Changing a minibinder against the B5 domain of phenylalanine-tRNA ligase

The target is the B5 domain of the phenylalanine-tRNA ligase beta subunit from Escherichia coli O157:H7.

Target sequence: PKRATITLRRSKLDRLIGHHIADEQVTDILRRLGCEVTEGKDEWQAVAPSWRFDMEIEEDLVEEVARVYGYNNIPD

Starting minibinder sequence: NGGDDEEDEEEAQSAILLLNRVKRRIQRATAAPDILAVKDETLAAAQFGPNLIKRLAKAGLLRKNPKLGQAAKEFIQAVKEFLIALANN

Predicted starting complex, target first:
């Protein structure tokens, strides 16, 4: 079974969401999604669970972080 | 904005991928056997698109990148179709 290893950059996350989510929250969200997470300088390396076929690229993680954080918690 | 054109293209491509991912979520909800069971989560997802599209418009990226403009239009259409399907239940 193939597991995607994805690098999520802090800069891309912030730009696409339009809001800064604290590092601890991002790490917690990714781990709750089932990822194995290594925190780096200004990025996360996440190994996606083998059953999440919809988690293959950085942008997949951006949407999942926004979704779990709560779209309604992101200011306009 | 006088930003780097290469960075603008990367941002546009990422935005297209993101909008399409959320669009597909909304389209699956429209076809769901029980649309009312997925209503609240689908409406929340539908809100994500307009905020992103608004920021991209302010940056001029919608005008500069026709594929991004098309992705934004398709996202909006998918939301409209969900709302129509919801209203018919």
């Amino acid at each position: 079974p193939k597991r995607a290893t994805i690098t999520l950059r802090r800069s891309k996350l912030d730009r696409l969401i339009g809001h800064h989510i604290a590092d601890e929250q991002v790490t917690d969200i990714l781990r709750r999604l089932g990822c194995e997470v290594t925190e780096g300088k200004d990025e996360w390396q996440a190994v996606a669970p083998s059953w999440r076929f919809d988690m293959e690229i950085e942008e997949d993680l951006v949407e999942e972080v926004a979704r779990v954080y709560g779209y309604n918690n992101i200011p306009d | 904005n006088g930003g780097d054109d290469e960075e603008d293209e990367e941002e546009a491509q990422s935005a297209i991928l993101l909008l399409n991912r959320v669009k597909r979520r909304i389209q699956r909800a429209t076809a769901a056997p029980d649309i009312l069971a997925v209503k609240d989560e689908t409406l929340a997802a539908a809100q994500f698109g307009p905020n992103l599209i608004k920021r991209l418009a302010k940056a001029g990226l919608l005008r500069k990148n026709p594929k991004l403009g098309q992705a934004a239009k398709e996202f909006i259409q998918a939301v409209k179709e969900f709302l129509i399907a919801l209203a018919n239940n």

Every structure and binding outcome described here is a computational prediction, not a measurement.

What do A15F and A44V do to the starting design, the first parent? Binder Ala15, in helix 1, grazes target Leu16, while Ala44, in helix 2, rests against target Tyr71. Computed binding stays about level, and the parent is kept. Phe15 sits more fully against Leu16 and Val44 still meets Tyr71, but binder Glu10 loses its salt bridges, which may offset the added packing.

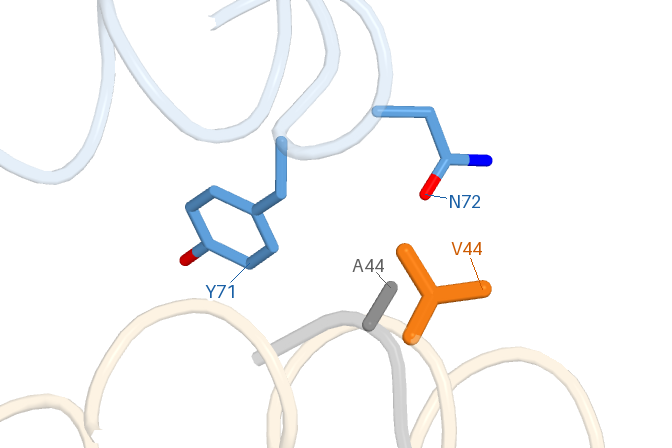
A44V beside target Tyr71 and Asn72, with the old side chain in gray, the new one in orange and target residues in blue. These views use one predicted model apiece and draw its polar contacts as dashes; only those that persist from model to model count as bonds in the text.

How does a variant with E7D, E10D, R25M and T30A fare? In helix 1, Glu7 brushes target Arg15, Glu10 pairs with target Arg9 and Lys12, Arg25 pairs with target Glu63 and Glu64, and Thr30 has no regular partner. The variant is predicted to bind more weakly and is dropped. Asp10 keeps only the Lys12 bridge, and the other new residues make no lasting contact. Lost charge pairing is a plausible cause, though no single change can be blamed.

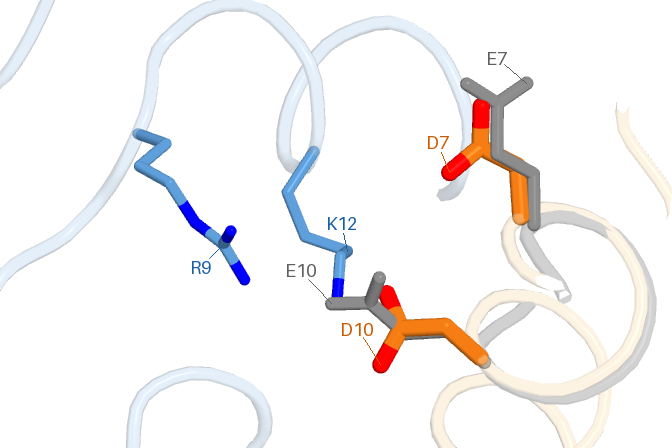
E10D and E7D, shown with target Arg9 and Lys12.

What happens with E11D, S14D and L18F? Binder Glu11 forms a salt bridge with target Arg15, Ser14 hydrogen-bonds to target Lys12 and Glu59, and Leu18 lies against target Leu16, Val62 and Glu63. Computed binding goes down sharply, so the parent stays. The prediction cannot place this variant reliably, leaving no new contacts to read. An acidic side chain next to Glu59 is one possible problem.

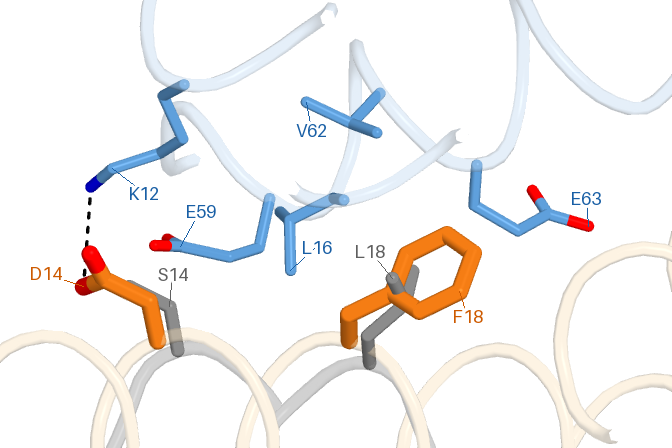
S14D and L18F among target Lys12, Leu16, Glu59, Val62 and Glu63.

What follows from Q27E, A44F, A46T and N89Q? Of these binder residues, only Ala44 touches the target, at Tyr71. This variant comes out far behind in the prediction and is set aside. Phe44 lies against target Glu63 and Arg67 instead, and binder Arg21 loses its hydrogen bond to the backbone of target Asp54. The large ring may shift how the binder sits, although the other changes could contribute.

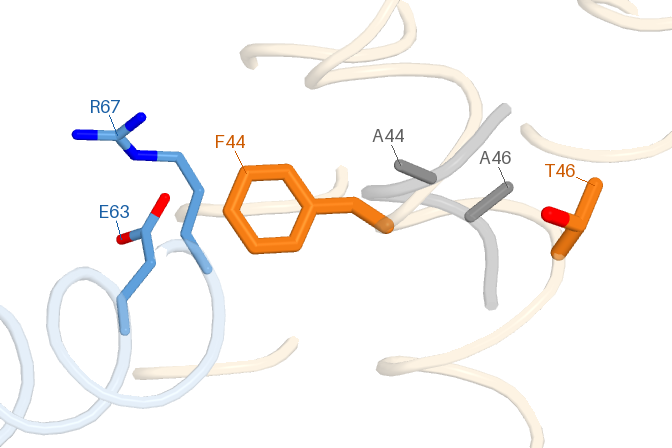
A44F and A46T with target Glu63 and Arg67, the old binder overlaid on the new pose.

Does shortening two acidic side chains, with E10D and E11D, matter? Binder Glu10 pairs with target Arg9 and Lys12, and Glu11 with target Arg15. The prediction is essentially unchanged, and the parent remains. The aspartates preserve those bridges, and Asp11 also reaches Lys12. The long, flexible target side chains can probably adjust to shorter partners.

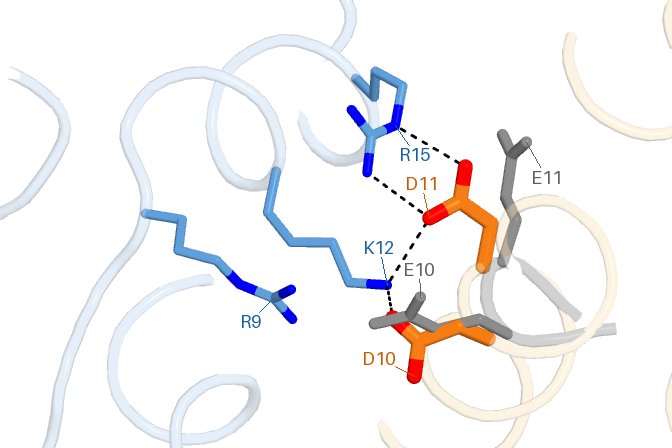
E10D and E11D with target Arg9, Lys12 and Arg15.

How about E11L with A12S? Binder Glu11 holds the bridge to target Arg15, while Ala12 has no consistent contact. The variant is predicted to bind more tightly and becomes the parent. Leu11 nestles against target Arg15 and Leu16, and Ser12 stays out of contact. Covering the nonpolar parts of these helical residues may be worth more than a salt bridge, though E11L is not tested alone.

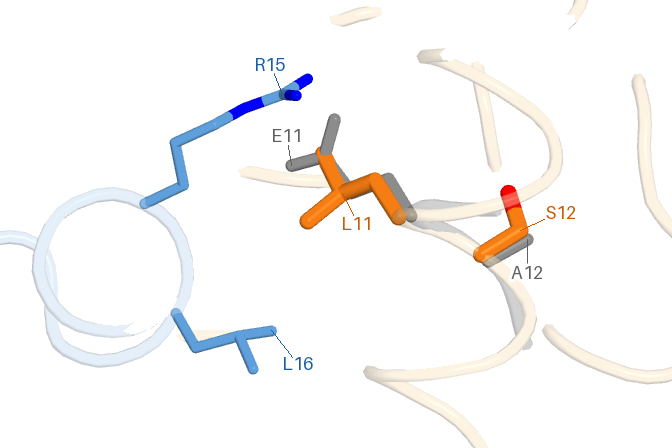
E11L and A12S with target Arg15 and Leu16.

What is the effect of A29G, Q47K, R63K and N89Q? Binder Gln47 skims target Asp76, and the others have no stable target partners. Computed binding goes down a long way, and none of the changes is kept. No dependable bound arrangement emerges, and the old contacts do not explain why. Glycine can destabilize a helix, so A29G is a suspect, but an unproven one.

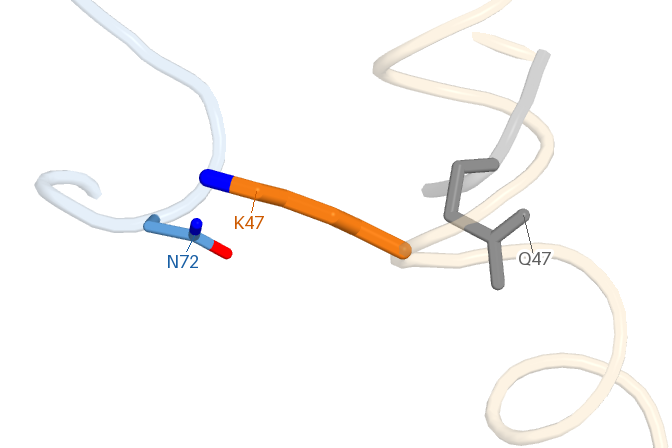
Q47K near target Asn72, with the old binder overlaid on the new pose.

Where do V22I and R63K leave the design? Binder Val22 leans on target Glu63, whereas binder Arg63 is a loop residue outside the interface. Variant and parent come out about even in the prediction, so the parent is retained. Ile22 meets the same glutamate, suggesting that an extra methyl group fits here but adds little.

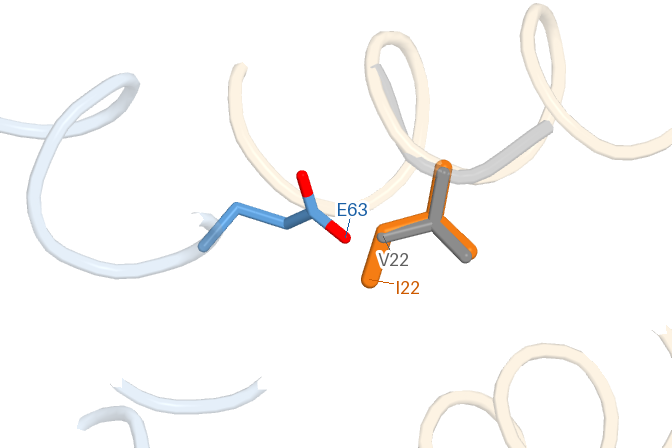
V22I next to target Glu63.

What comes of K23L, A71K, L83K and N88Q? Binder Lys23 is in helix 1 and the rest are in helix 3, all without persistent target contacts. The variant comes out slightly ahead in the prediction and is the new parent. The new residues also stay off the target, although binder Leu52 now touches target Leu16. Any effect is probably indirect, and the contacts do not reveal which change matters.

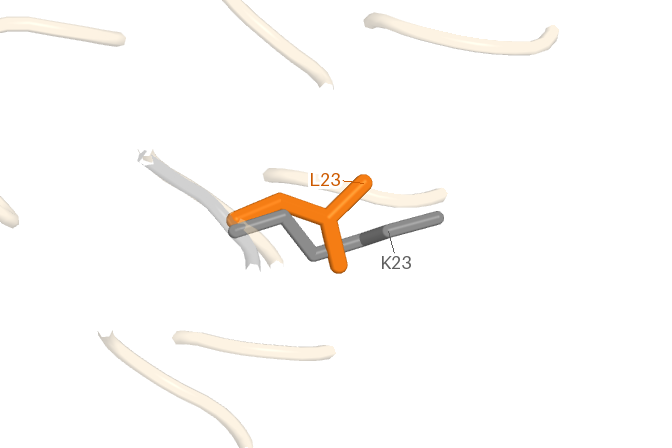
K23L, with no target residue near enough to be drawn.

How does the design respond to L18I, R25Y and A45S? Binder Leu18 touches target Leu16, Val62 and Glu63, Arg25 bridges to target Glu63 and Glu64, and Ala45 rests on target Tyr71. The variant is predicted to bind much more weakly and is discarded. Ile18 trades Glu63 for target Glu59, Tyr25 finds no steady partner, and Ser45 only grazes Tyr71. Losing charge pairing and nonpolar packing together may account for the drop.

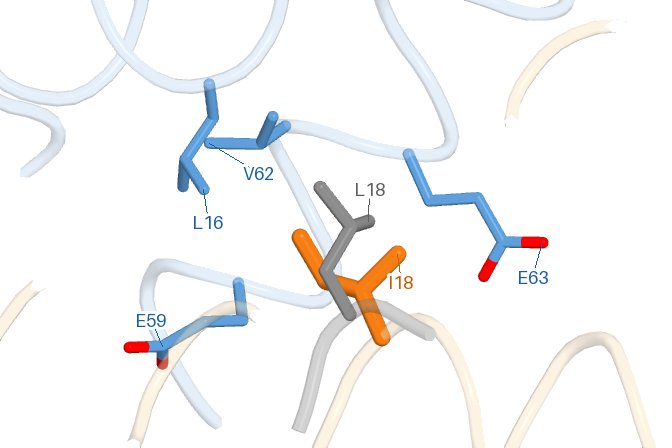
L18I among target Leu16, Glu59, Val62 and Glu63.

What do Q47K, P50L and K67E bring? Binder Gln47 makes only glancing contact with target Asp76, and binder Pro50 and Lys67 have no regular partners. Computed binding goes up, and all three changes pass into the parent. Lys47 forms a salt bridge with Asp76, in a target loop, while the other two remain out of contact. The bridge may help, as may removing a proline from helix 2. Q47K also appears in an earlier variant that falls far behind, so it is no guarantee of a gain.

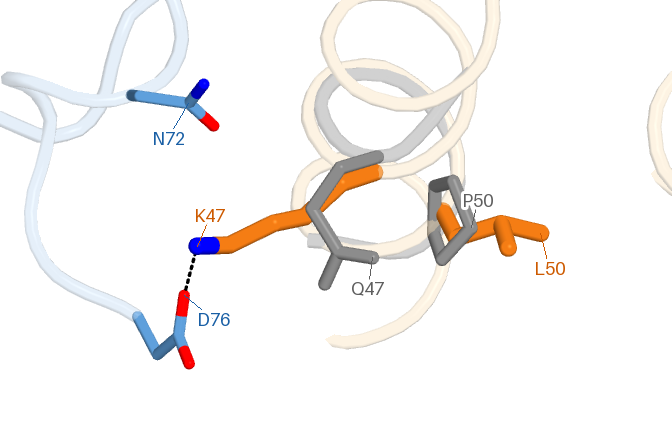
Q47K and P50L with target Asn72 and Asp76.

What if S14R is combined with R25D? Binder Ser14 fits against target Lys12, Leu16 and Glu59, and Arg25 pairs with target Glu63 and Glu64. In the prediction this variant comes out far behind the parent, which stays. Arg14 gains a bridge to Glu59 but approaches the target's positive Arg9. Asp25 loses the bridges and puts a negative charge near Glu63. Repulsion at both sites probably outweighs the new pairing.

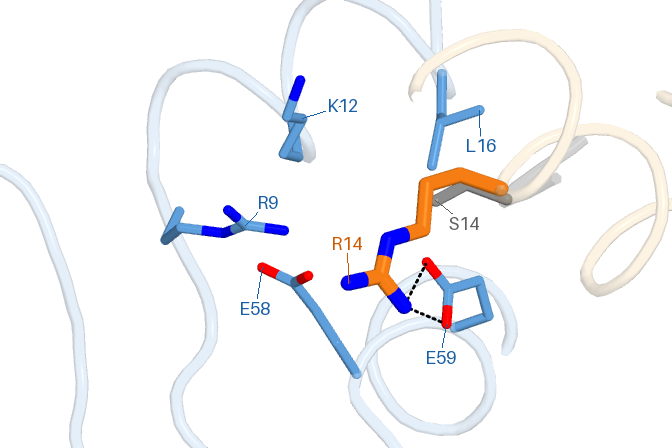
S14R with target Arg9, Lys12, Leu16, Glu58 and Glu59.

How do L17A, R25M and A44R play out? Binder Leu17 touches target Glu59, Arg25 bridges to target Glu63 and Glu64, and Ala44 meets target Tyr71. Computed binding goes down, and the variant is not kept. Ala17 still touches Glu59 and Arg44 lies along target Tyr71 and Asn72, but Met25 has no lasting contact. The missing bridges are again a possible cause, mixed with the effects of the other changes.

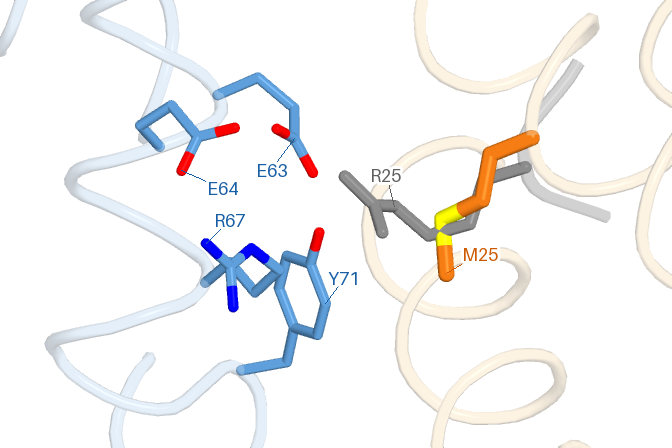
R25M with target Glu63, Glu64, Arg67 and Tyr71.

And if R25M is paired with L18F? In the parent, Leu18 contacts target Leu16 and Glu63, and Arg25 has its glutamate bridges. Predicted binding hardly moves, and the parent is unchanged. Phe18 settles against target Val62 and Glu63, while Met25 again lacks a partner. Either the ring compensates for the lost bridges, or they matter less than the other variants suggest.

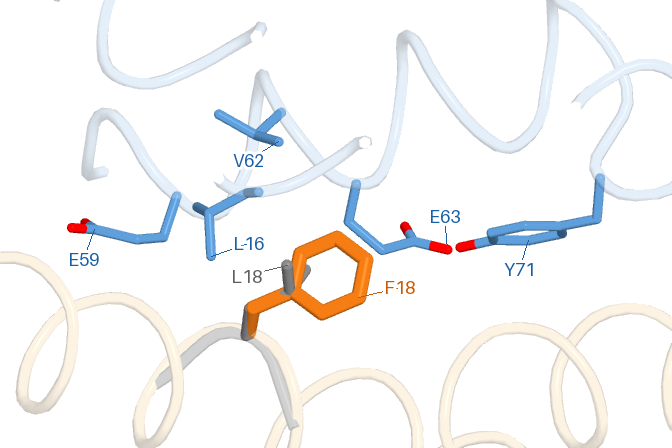
L18F among target Leu16, Glu59, Val62, Glu63 and Tyr71.

What results from E10D, R21H and R55L? Binder Glu10 pairs with target Arg9 and Lys12, and Arg21 with target Asp54, Asp60, Glu63 and Glu64. Binder Arg55 hydrogen-bonds to the backbone of target Leu16 and Ile17 and touches target Gly18. The variant is predicted to bind far more weakly and is dropped. Asp10 keeps its bridges, but His21 offers only a hydrogen bond to Glu63, and Leu55 merely touches Gly18. Since E10D is tolerated in an earlier variant, losing one or both arginines is the likelier cause.

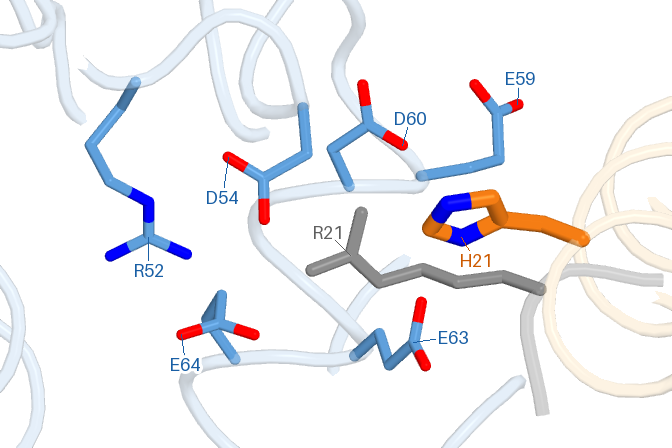
R21H with target Arg52, Asp54, Glu59, Asp60, Glu63 and Glu64.

What does S14D do alongside P33K? Binder Ser14 hydrogen-bonds to target Lys12 and Glu59, while Pro33 sits in a loop without a target partner. The variant comes out behind in the prediction, leaving the parent in place. Asp14 forms a salt bridge with Lys12 but lies close to the negative Glu59, and Lys33 stays out of contact. A small, neutral hydroxyl seems better suited between these opposite charges than either aspartate or arginine.

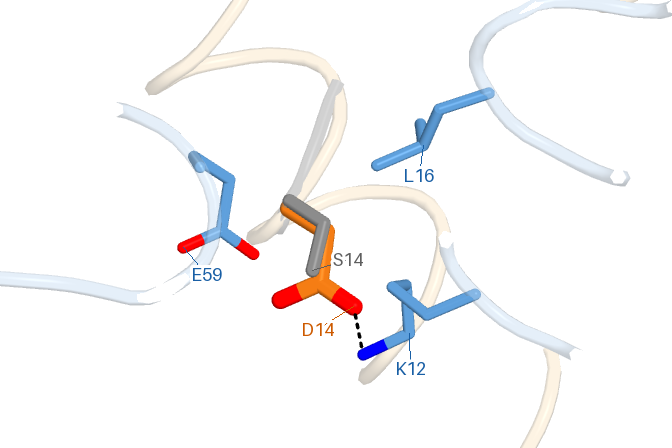
S14D with target Lys12, Leu16 and Glu59.

The best design overall carries E11L, A12S, K23L, Q47K, P50L, K67E, A71K, L83K and N88Q, and it is predicted to bind much more tightly than the starting design.

Final sequence: NGGDDEEDEELSQSAILLLNRVLRRIQRATAAPDILAVKDETLAAAKFGLNLIKRLAKAGLLRKNPELGQKAKEFIQAVKEFKIALAQN

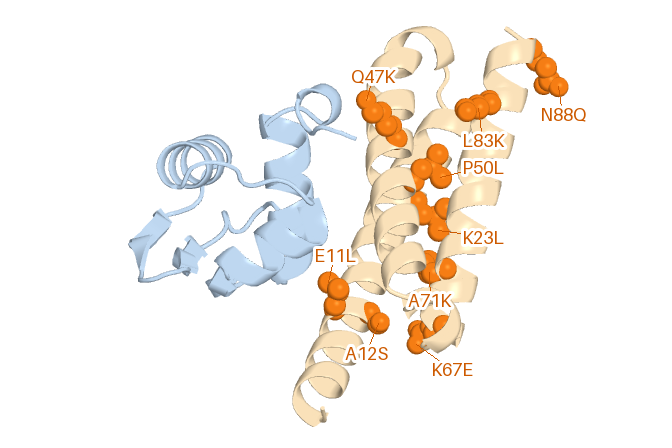
The whole final complex, with the target in pale blue, the binder in pale orange and side chains that differ from the start as orange spheres.

Against this target, the predictions favor a binder whose helix 1 combines matched charges with nonpolar packing. Arg21 reaches into the target's acidic cluster of Asp54, Asp60, Glu63 and Glu64. Arg25 supports it, although methionine is tolerated there alongside Phe18. An acidic residue at binder position 10 faces target Arg9 and Lys12, leucines at 11 and 18 cover target Leu16, and a serine at 14 links target Lys12 and Glu59. Binder Leu17 and a valine or isoleucine at 22 complete this face.

In helix 2, the predictions favor small nonpolar residues at 44 and 45 against target Tyr71, with Phe48 covering target Ile17, Ala66, Tyr71 and Ile74. Binder Lys47 and Asn51 engage target Asp76, and Arg55 holds the target backbone at Leu16 and Ile17. The changes to avoid, judging from variants that each alter several positions, are a charge at 14, an acid or tyrosine at 25, phenylalanine or arginine at 44, and the joint loss of the arginines at 21 and 55.